Side-chain replacements in a nanobody designed against a cystatin domain-containing protein

Target, cystatin domain-containing protein: MAGGWNLKEISSKLPEDVEKGFKEVTQHLVGASYEPVLYAGSQVVAGFNYMIICKQILSDKDATEHLVKLVINVFNEKWSIVDIDEIV

Starting nanobody binder, numbered sequentially along the chain: QVQLVESGGGVVQAGGSLRLSCAASGSTDGINRMAWYRQAPGNVRRLVAAINIINGAINYEDSVRGRFTISRDNAENTVSLQMNSLKPEDTAIYYCNVIIVEKPPRALYMSWGQGTQVTVSS

Structure prediction before any mutation:
Amino acid sequence: MAGGWNLKEISSKLPEDVEKGFKEVTQHLVGASYEPVLYAGSQVVAGFNYMIICKQILSDKDATEHLVKLVINVFNEKWSIVDIDEIV
Amino acid sequence: QVQLVESGGGVVQAGGSLRLSCAASGSTDGINRMAWYRQAPGNVRRLVAAINIINGAINYEDSVRGRFTISRDNAENTVSLQMNSLKPEDTAIYYCNVIIVEKPPRALYMSWGQGTQVTVSS
Repeated sequence: MAGGWNLKEISSKLPEDVEKGFKEVTQHLVGASYEPVLYAGSQVVAGFNYMIICKQILSDKDATEHLVKLVINVFNEKWSIVDIDEIV
Repeated sequence: QVQLVESGGGVVQAGGSLRLSCAASGSTDGINRMAWYRQAPGNVRRLVAAINIINGAINYEDSVRGRFTISRDNAENTVSLQMNSLKPEDTAIYYCNVIIVEKPPRALYMSWGQGTQVTVSS
């Protein structure tokens, strides 16, 4: 079921459906905001995984920034976060 | 914070079975995903199996599909990994992992267990 990552559509802009899913799973988070920088690809799983490189901006006094890899999943039309990994 | 405690590891002959269990405690309301990872000597930690609490998706690494089963039980704060037809290449430290979105405030983070050793002898 889990295939390799399809990287043929790398882009600075998220596909429209992916953007909607990204906003759905991130827009109500507190403690940090997540700004998409790069759509890295997709993976066939139960549903689909999408890999998105994001700038994470913490809600601390210094507005600390990290670059993170975020993986989101859609299955049965429901979006969720399935991985987060700090790059820097 | 969420605390994770794994159990069920051990030494078993090839072809045998083990059942791993991971109990989550603390602020467990926000668990979105429960997973097992493993790390073989000299390798990076890799996903083995995951169960998505939000959408019900279950995913397995290809090498364990059909042999391992992830399941969630009682109060849905415990995740188990039934491991059948074990092979020497399954030897690793197995780690429980959760993705949490805490209800108030809605912070996103991961939590990891301490790991449990599985050793499969030929």

All structures and binding outcomes described here came from computational prediction, and none was measured.

Mutant 1. When N to S at position 52, N to D at 55, A to E at 57 and A to V at 107 were modeled together, the complex was greatly destabilized. In the starting binder's CDR2, N52 had hydrogen-bonded to target S80, N55 had bonded to target N73 and the K78 backbone, and A57 had rested on target F75. The mutant could not be placed reliably, and no single replacement could be blamed.

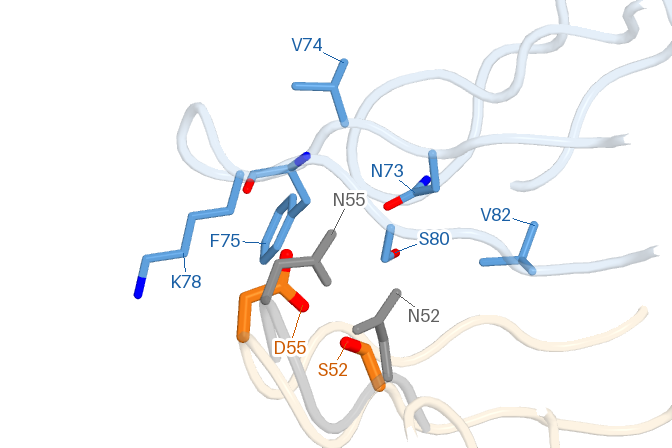
N to D at position 55 and N to S at 52, overlaid on the earlier pose near target N73, F75, K78 and S80, with old side chains gray, new ones orange and target residues blue. In every panel, a dashed line is a polar contact in that particular model; a bond that most other predictions lack is treated as absent in the text.

Mutant 2. Owing to N to L at position 52, I to L at 100, R to G at 106 and L to P at 108, the predicted complex weakened sharply. In CDR3, binder R106 had shared a backbone hydrogen bond with target V30, and binder L108 had lain against target L29, I81 and I84. No dependable pose emerged to show which replacement mattered.

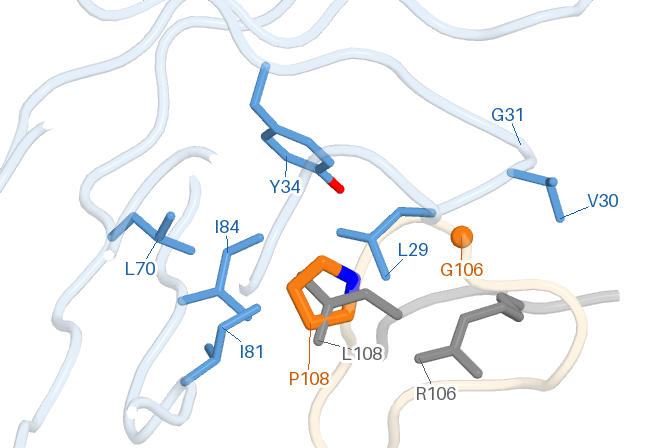
L to P at position 108 and R to G at 106, overlaid on the earlier pose near target L29, V30, I81 and I84.

Mutant 3. With N to H at position 52, N to W at 55, N to L at 59 and M to F at 110, predicted affinity decreased steeply relative to the current lead. The replacements removed three hydrogen-bonding asparagines, including binder N59, which had reached the backbone of target A46. Bulkier groups may have crowded CDR2, but the pose was too uncertain to tell.

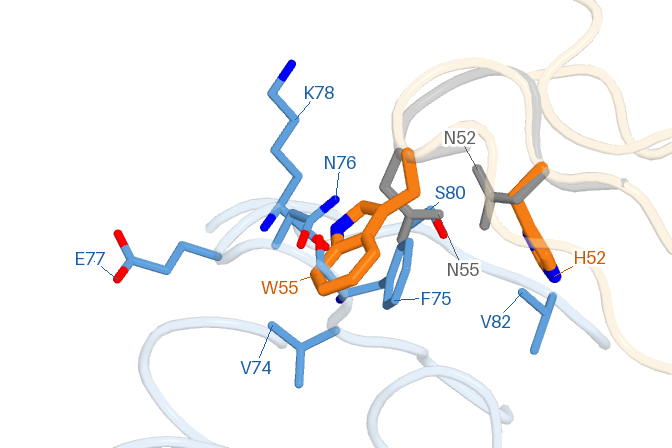
N to W at position 55 and N to H at 52, overlaid on the earlier pose near target F75, K78, S80 and V82.

Mutant 4. The binder carrying N to R at position 52, I to P at 54, N to P at 55 and N to T at 59 underperformed the current lead in predicted binding. All four original residues had touched the target, binder I54 by leaning on target S80. Consecutive prolines may have distorted CDR2, although no reliable model confirmed this. The starting design remained the current lead.

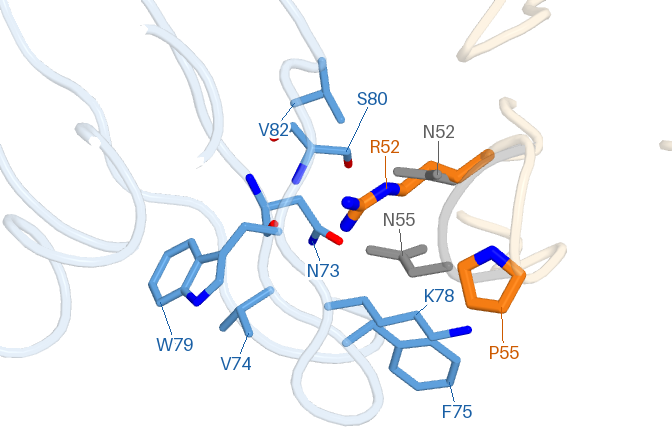
N to P at position 55 and N to R at 52, overlaid on the earlier pose near target N73, K78 and S80.

Mutant 5. For M to K at position 110, predicted affinity rose greatly relative to the current lead. Methionine had only packed against target I84. Lysine formed salt bridges with the flanking target residues D83 and D85 and hydrogen-bonded to the I84 backbone. Alternate side chains of a strand point the same way, so a flexible, positively charged side chain probably suited this acidic pair. The replacement was carried forward.

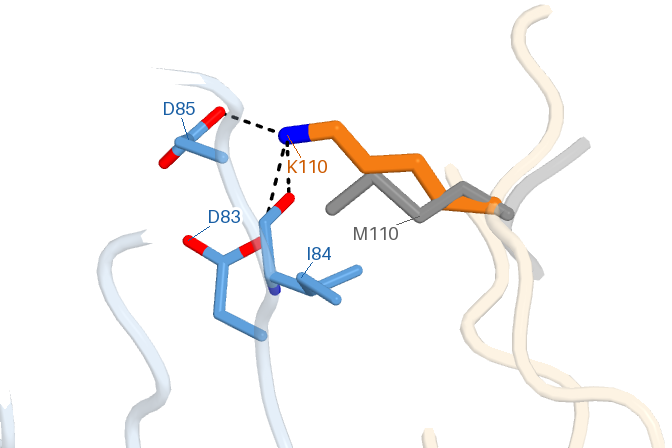
M to K at position 110, with target D83, I84 and D85.

Mutant 6. The mutant with A to I at position 57 showed much poorer predicted binding. Alanine had nestled against target A46 and F75, whereas isoleucine gave no trustworthy pose. The site probably lacked room for a branched side chain, even a hydrophobic one.

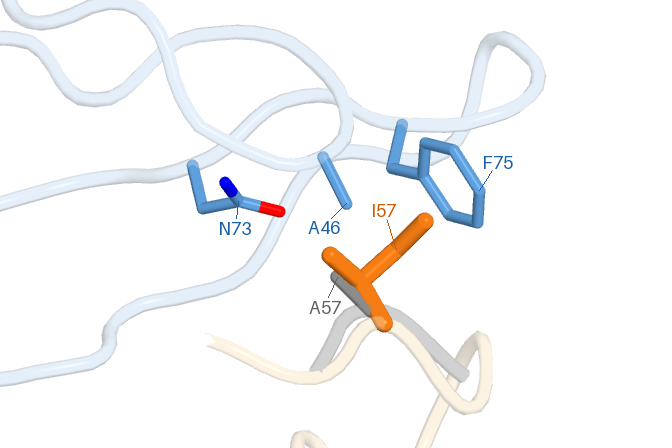
A to I at position 57, overlaid on the earlier pose near target A46, N73 and F75.

Mutant 7. When P to R at position 104 and L to P at 108 were modeled, the complex was stabilized. Arginine only grazed target V30, while the new proline kept leucine's contacts with target L29 and Y34 but not those with I81 and I84. Binder V101 took over from binder I99 against target I81, and hydrogen bonds to the target backbone at V30 and I84 disappeared. These contacts did not readily explain the gain. Both replacements joined the current lead.

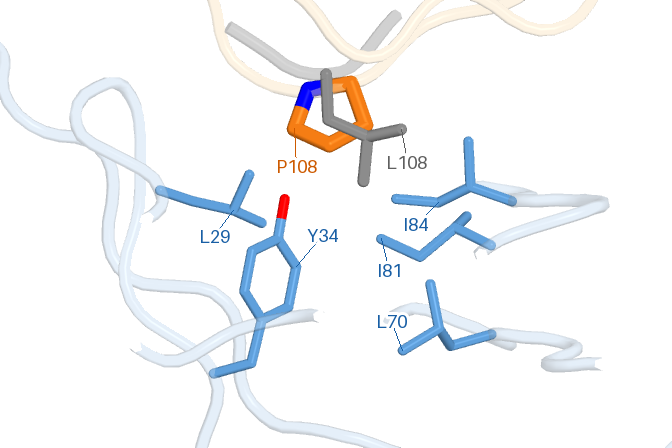
L to P at position 108, with target L29, Y34, I81 and I84.

Mutant 8. Owing to I to D at position 58, the predicted complex weakened. Both side chains merely brushed target A46, and binder A57 gained packing there, so the contacts did not account for the loss. Isoleucine may have supported the binder's own structure.

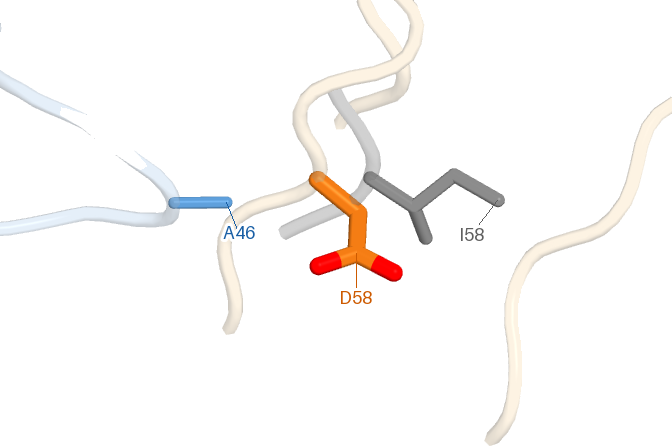
I to D at position 58, with target A46.

Mutant 9. With A to Y at position 107, predicted affinity roughly matched that of the current lead. Alanine had skimmed target G31, A32, Y34, Q56 and L58, whereas tyrosine settled against G31. Binder R106 gained a backbone hydrogen bond to that glycine, and binder I99 and P108 reached target I81. The added contacts brought no clear benefit, and the replacement was not kept.

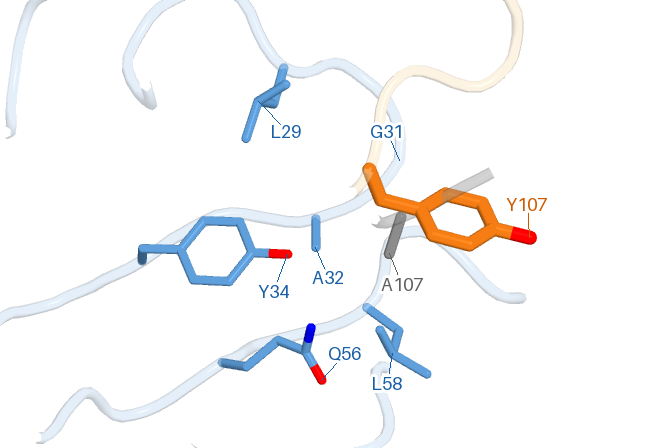
A to Y at position 107, with target G31, Y34, Q56 and L58.

Mutant 10. The binder carrying N to H at position 52 and A to Y at 107 fell far short of the current lead in predicted binding. Histidine exchanged the hydrogen bond to target S80 for packing against target N73 and V82, tyrosine met target L58, and binder I99 left target D83. Since tyrosine alone had been about neutral, histidine was the likelier cause, perhaps because its rigid, polar ring fitted poorly.

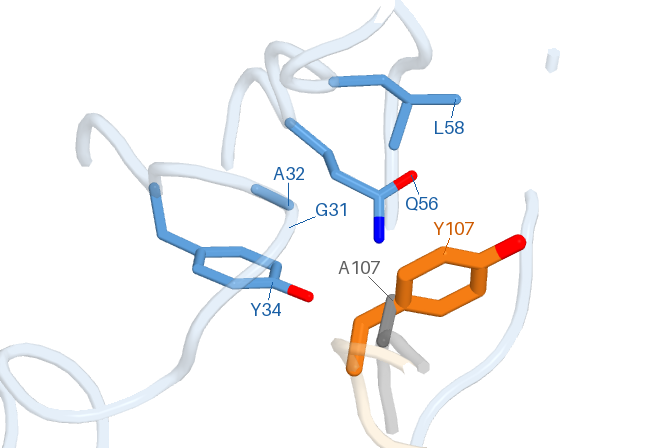
A to Y at position 107, with target G31, A32, Y34 and L58.

Mutant 11. For K to W at position 110, predicted affinity fell far below that of the current lead, and the binder found no reliable pose. An uncharged indole could not reproduce the salt bridges to target D83 and D85. Together with the earlier methionine, this suggested that charge mattered more here than hydrophobic surface.

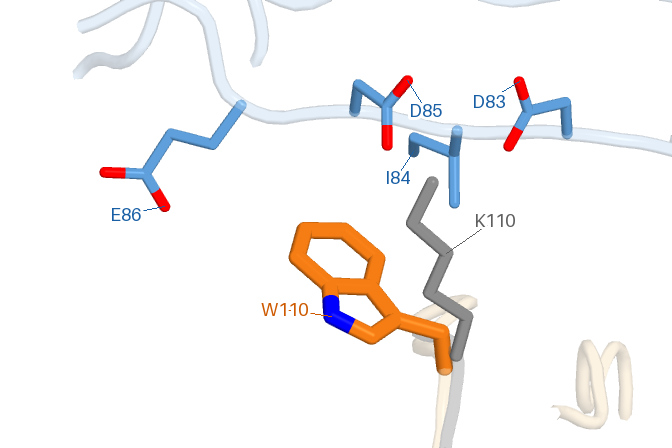
K to W at position 110, with target D83, I84, D85 and E86.

Mutant 12. The mutant with N to H at position 32, I to Y at 58, N to Y at 59 and Y to H at 109 showed far poorer predicted binding. Binder N32 and N59 had hydrogen-bonded to the target backbone at I81 and A46, respectively, while the other two positions had made only glancing contact. The new rings may have been too bulky, but the pose was unresolved and their effects could not be separated.

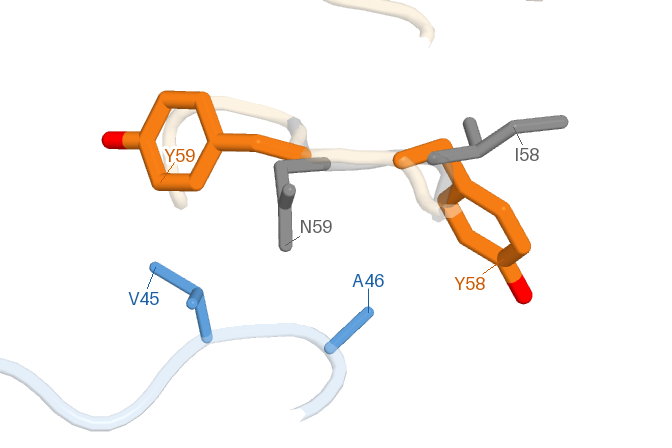
N to Y at position 59 and I to Y at 58, overlaid on the earlier pose near target V45 and A46.

Mutant 13. When N to Y at position 55 was modeled, the complex was strongly destabilized and no credible pose remained. Asparagine's compact amide had linked target N73 and the K78 backbone while lying against target F75 and K78. A long aromatic side chain probably could not match that geometry.

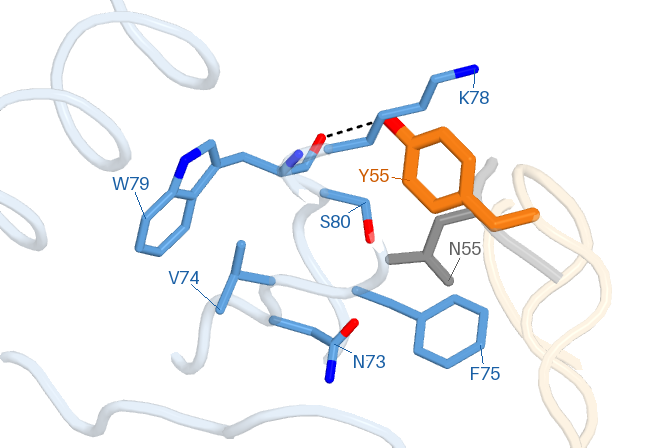
N to Y at position 55, with target N73, F75 and K78.

Mutant 14. Owing to N to L at position 52, I to L at 99, V to I at 101 and A to P at 107, the predicted complex strengthened. Binder L52 traded a hydrogen bond to target S80 for packing across target N73, S80 and V82. Position 99 shifted from target V82 and D83 to I81, position 101 moved from target I81 to L29, and the proline rested on target G31 and L58. Elsewhere, target D83 gained a salt bridge with binder R33 and a hydrogen bond with binder Y37, and binder K110 regained its bond to the target I84 backbone. Binder N32 and N59 lost their hydrogen bonds, and binder P108 left target Y34. Better nonpolar fit and fuller engagement of the aspartate plausibly outweighed these losses, although no replacement could be credited alone. All four were carried forward.

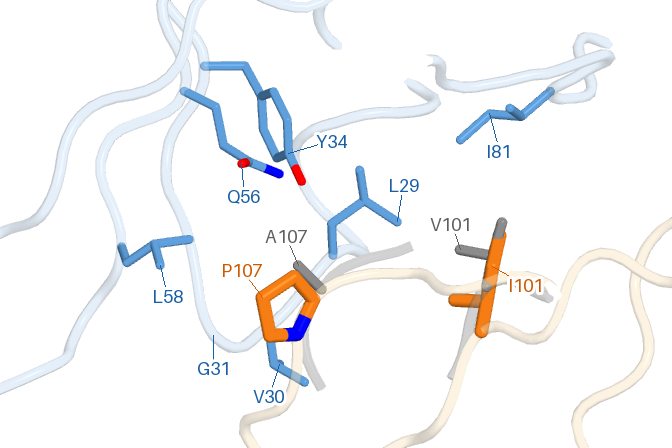
A to P at position 107 and V to I at 101, with target L29, G31, L58 and I81.

Mutant 15. With N to R at position 55, predicted affinity decreased sharply relative to the current lead. Arginine hydrogen-bonded to target N73 and S80 but lacked asparagine's packing and its bond to the target K78 backbone. Binder L52 also withdrew from target N73 and S80, and binder Y37 from target D83. The longer side chain appeared to disturb the surrounding interface.

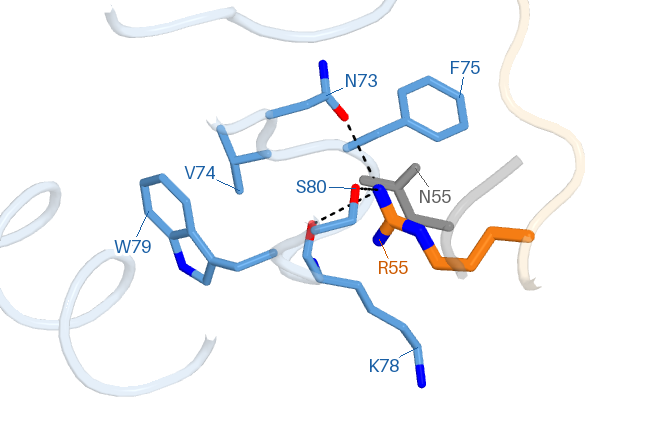
N to R at position 55, with target N73, K78 and S80.

Mutant 16. The binder carrying I to T at position 53, I to D at 54, K to R at 103 and P to V at 108 greatly underperformed the current lead in predicted binding. Position 54 exchanged packing for hydrogen bonds with target K78 and S80, and binder N32 regained its bond to the target I81 backbone. However, position 108 lost target L29, and binder L52 lost target S80. Positions 53 and 103 remained peripheral. Lost packing or a partly buried charge may have cost more than the new bonds returned.

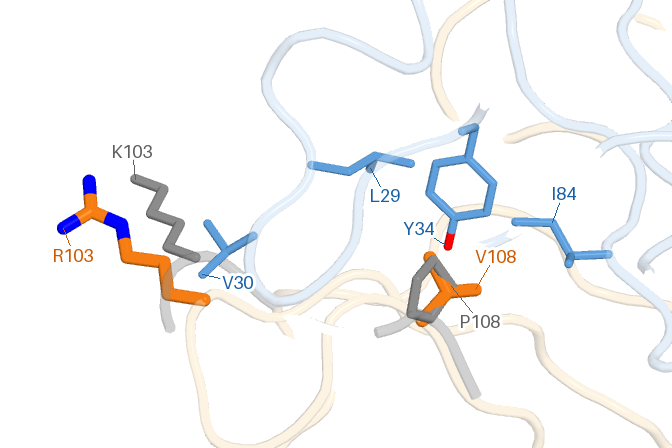
P to V at position 108 and K to R at 103, with target L29, V30, Y34 and I84.

Mutant 14 was the best design overall, with a confidently modeled interface and far better predicted binding than the start. It combined the replacements of mutants 5, 7 and 14.

Final sequence: QVQLVESGGGVVQAGGSLRLSCAASGSTDGINRMAWYRQAPGNVRRLVAAILIINGAINYEDSVRGRFTISRDNAENTVSLQMNSLKPEDTAIYYCNVLIIEKRPRPPYKSWGQGTQVTVSS

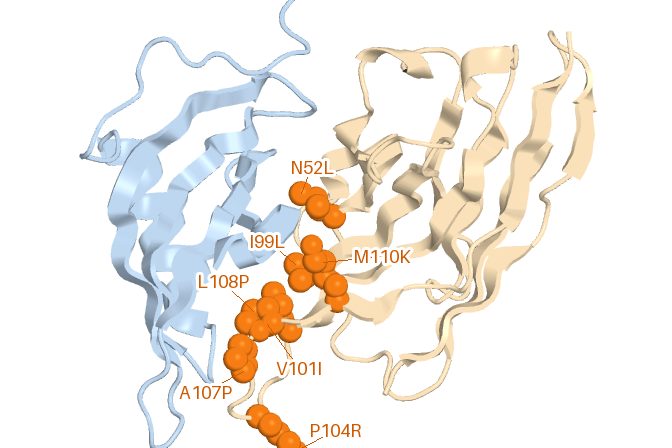
The whole final complex, with the target pale blue, the binder pale orange and side chains differing from the start as orange spheres.

The predictions most clearly favored a positive charge facing target D83 and D85, supplied by binder K110 and supported at D83 by binder R33 and Y37. In CDR2, they favored a compact asparagine at position 55, bonding to target N73 and the K78 backbone, and a small alanine at 57 against target F75. Isoleucine was preferred to aspartate at 58.

Around these anchors, the favored design used nonpolar side chains of modest size. Binder L52 and I54 lay over target S80, while binder L99, I101, P107 and P108 covered target L29, G31, L58, I81 and I84, although these choices were supported only in combination. The predictions argued against hydrophobic residues at binder position 110, long or aromatic ones at 55, added bulk at 57 and, probably, histidine at 52.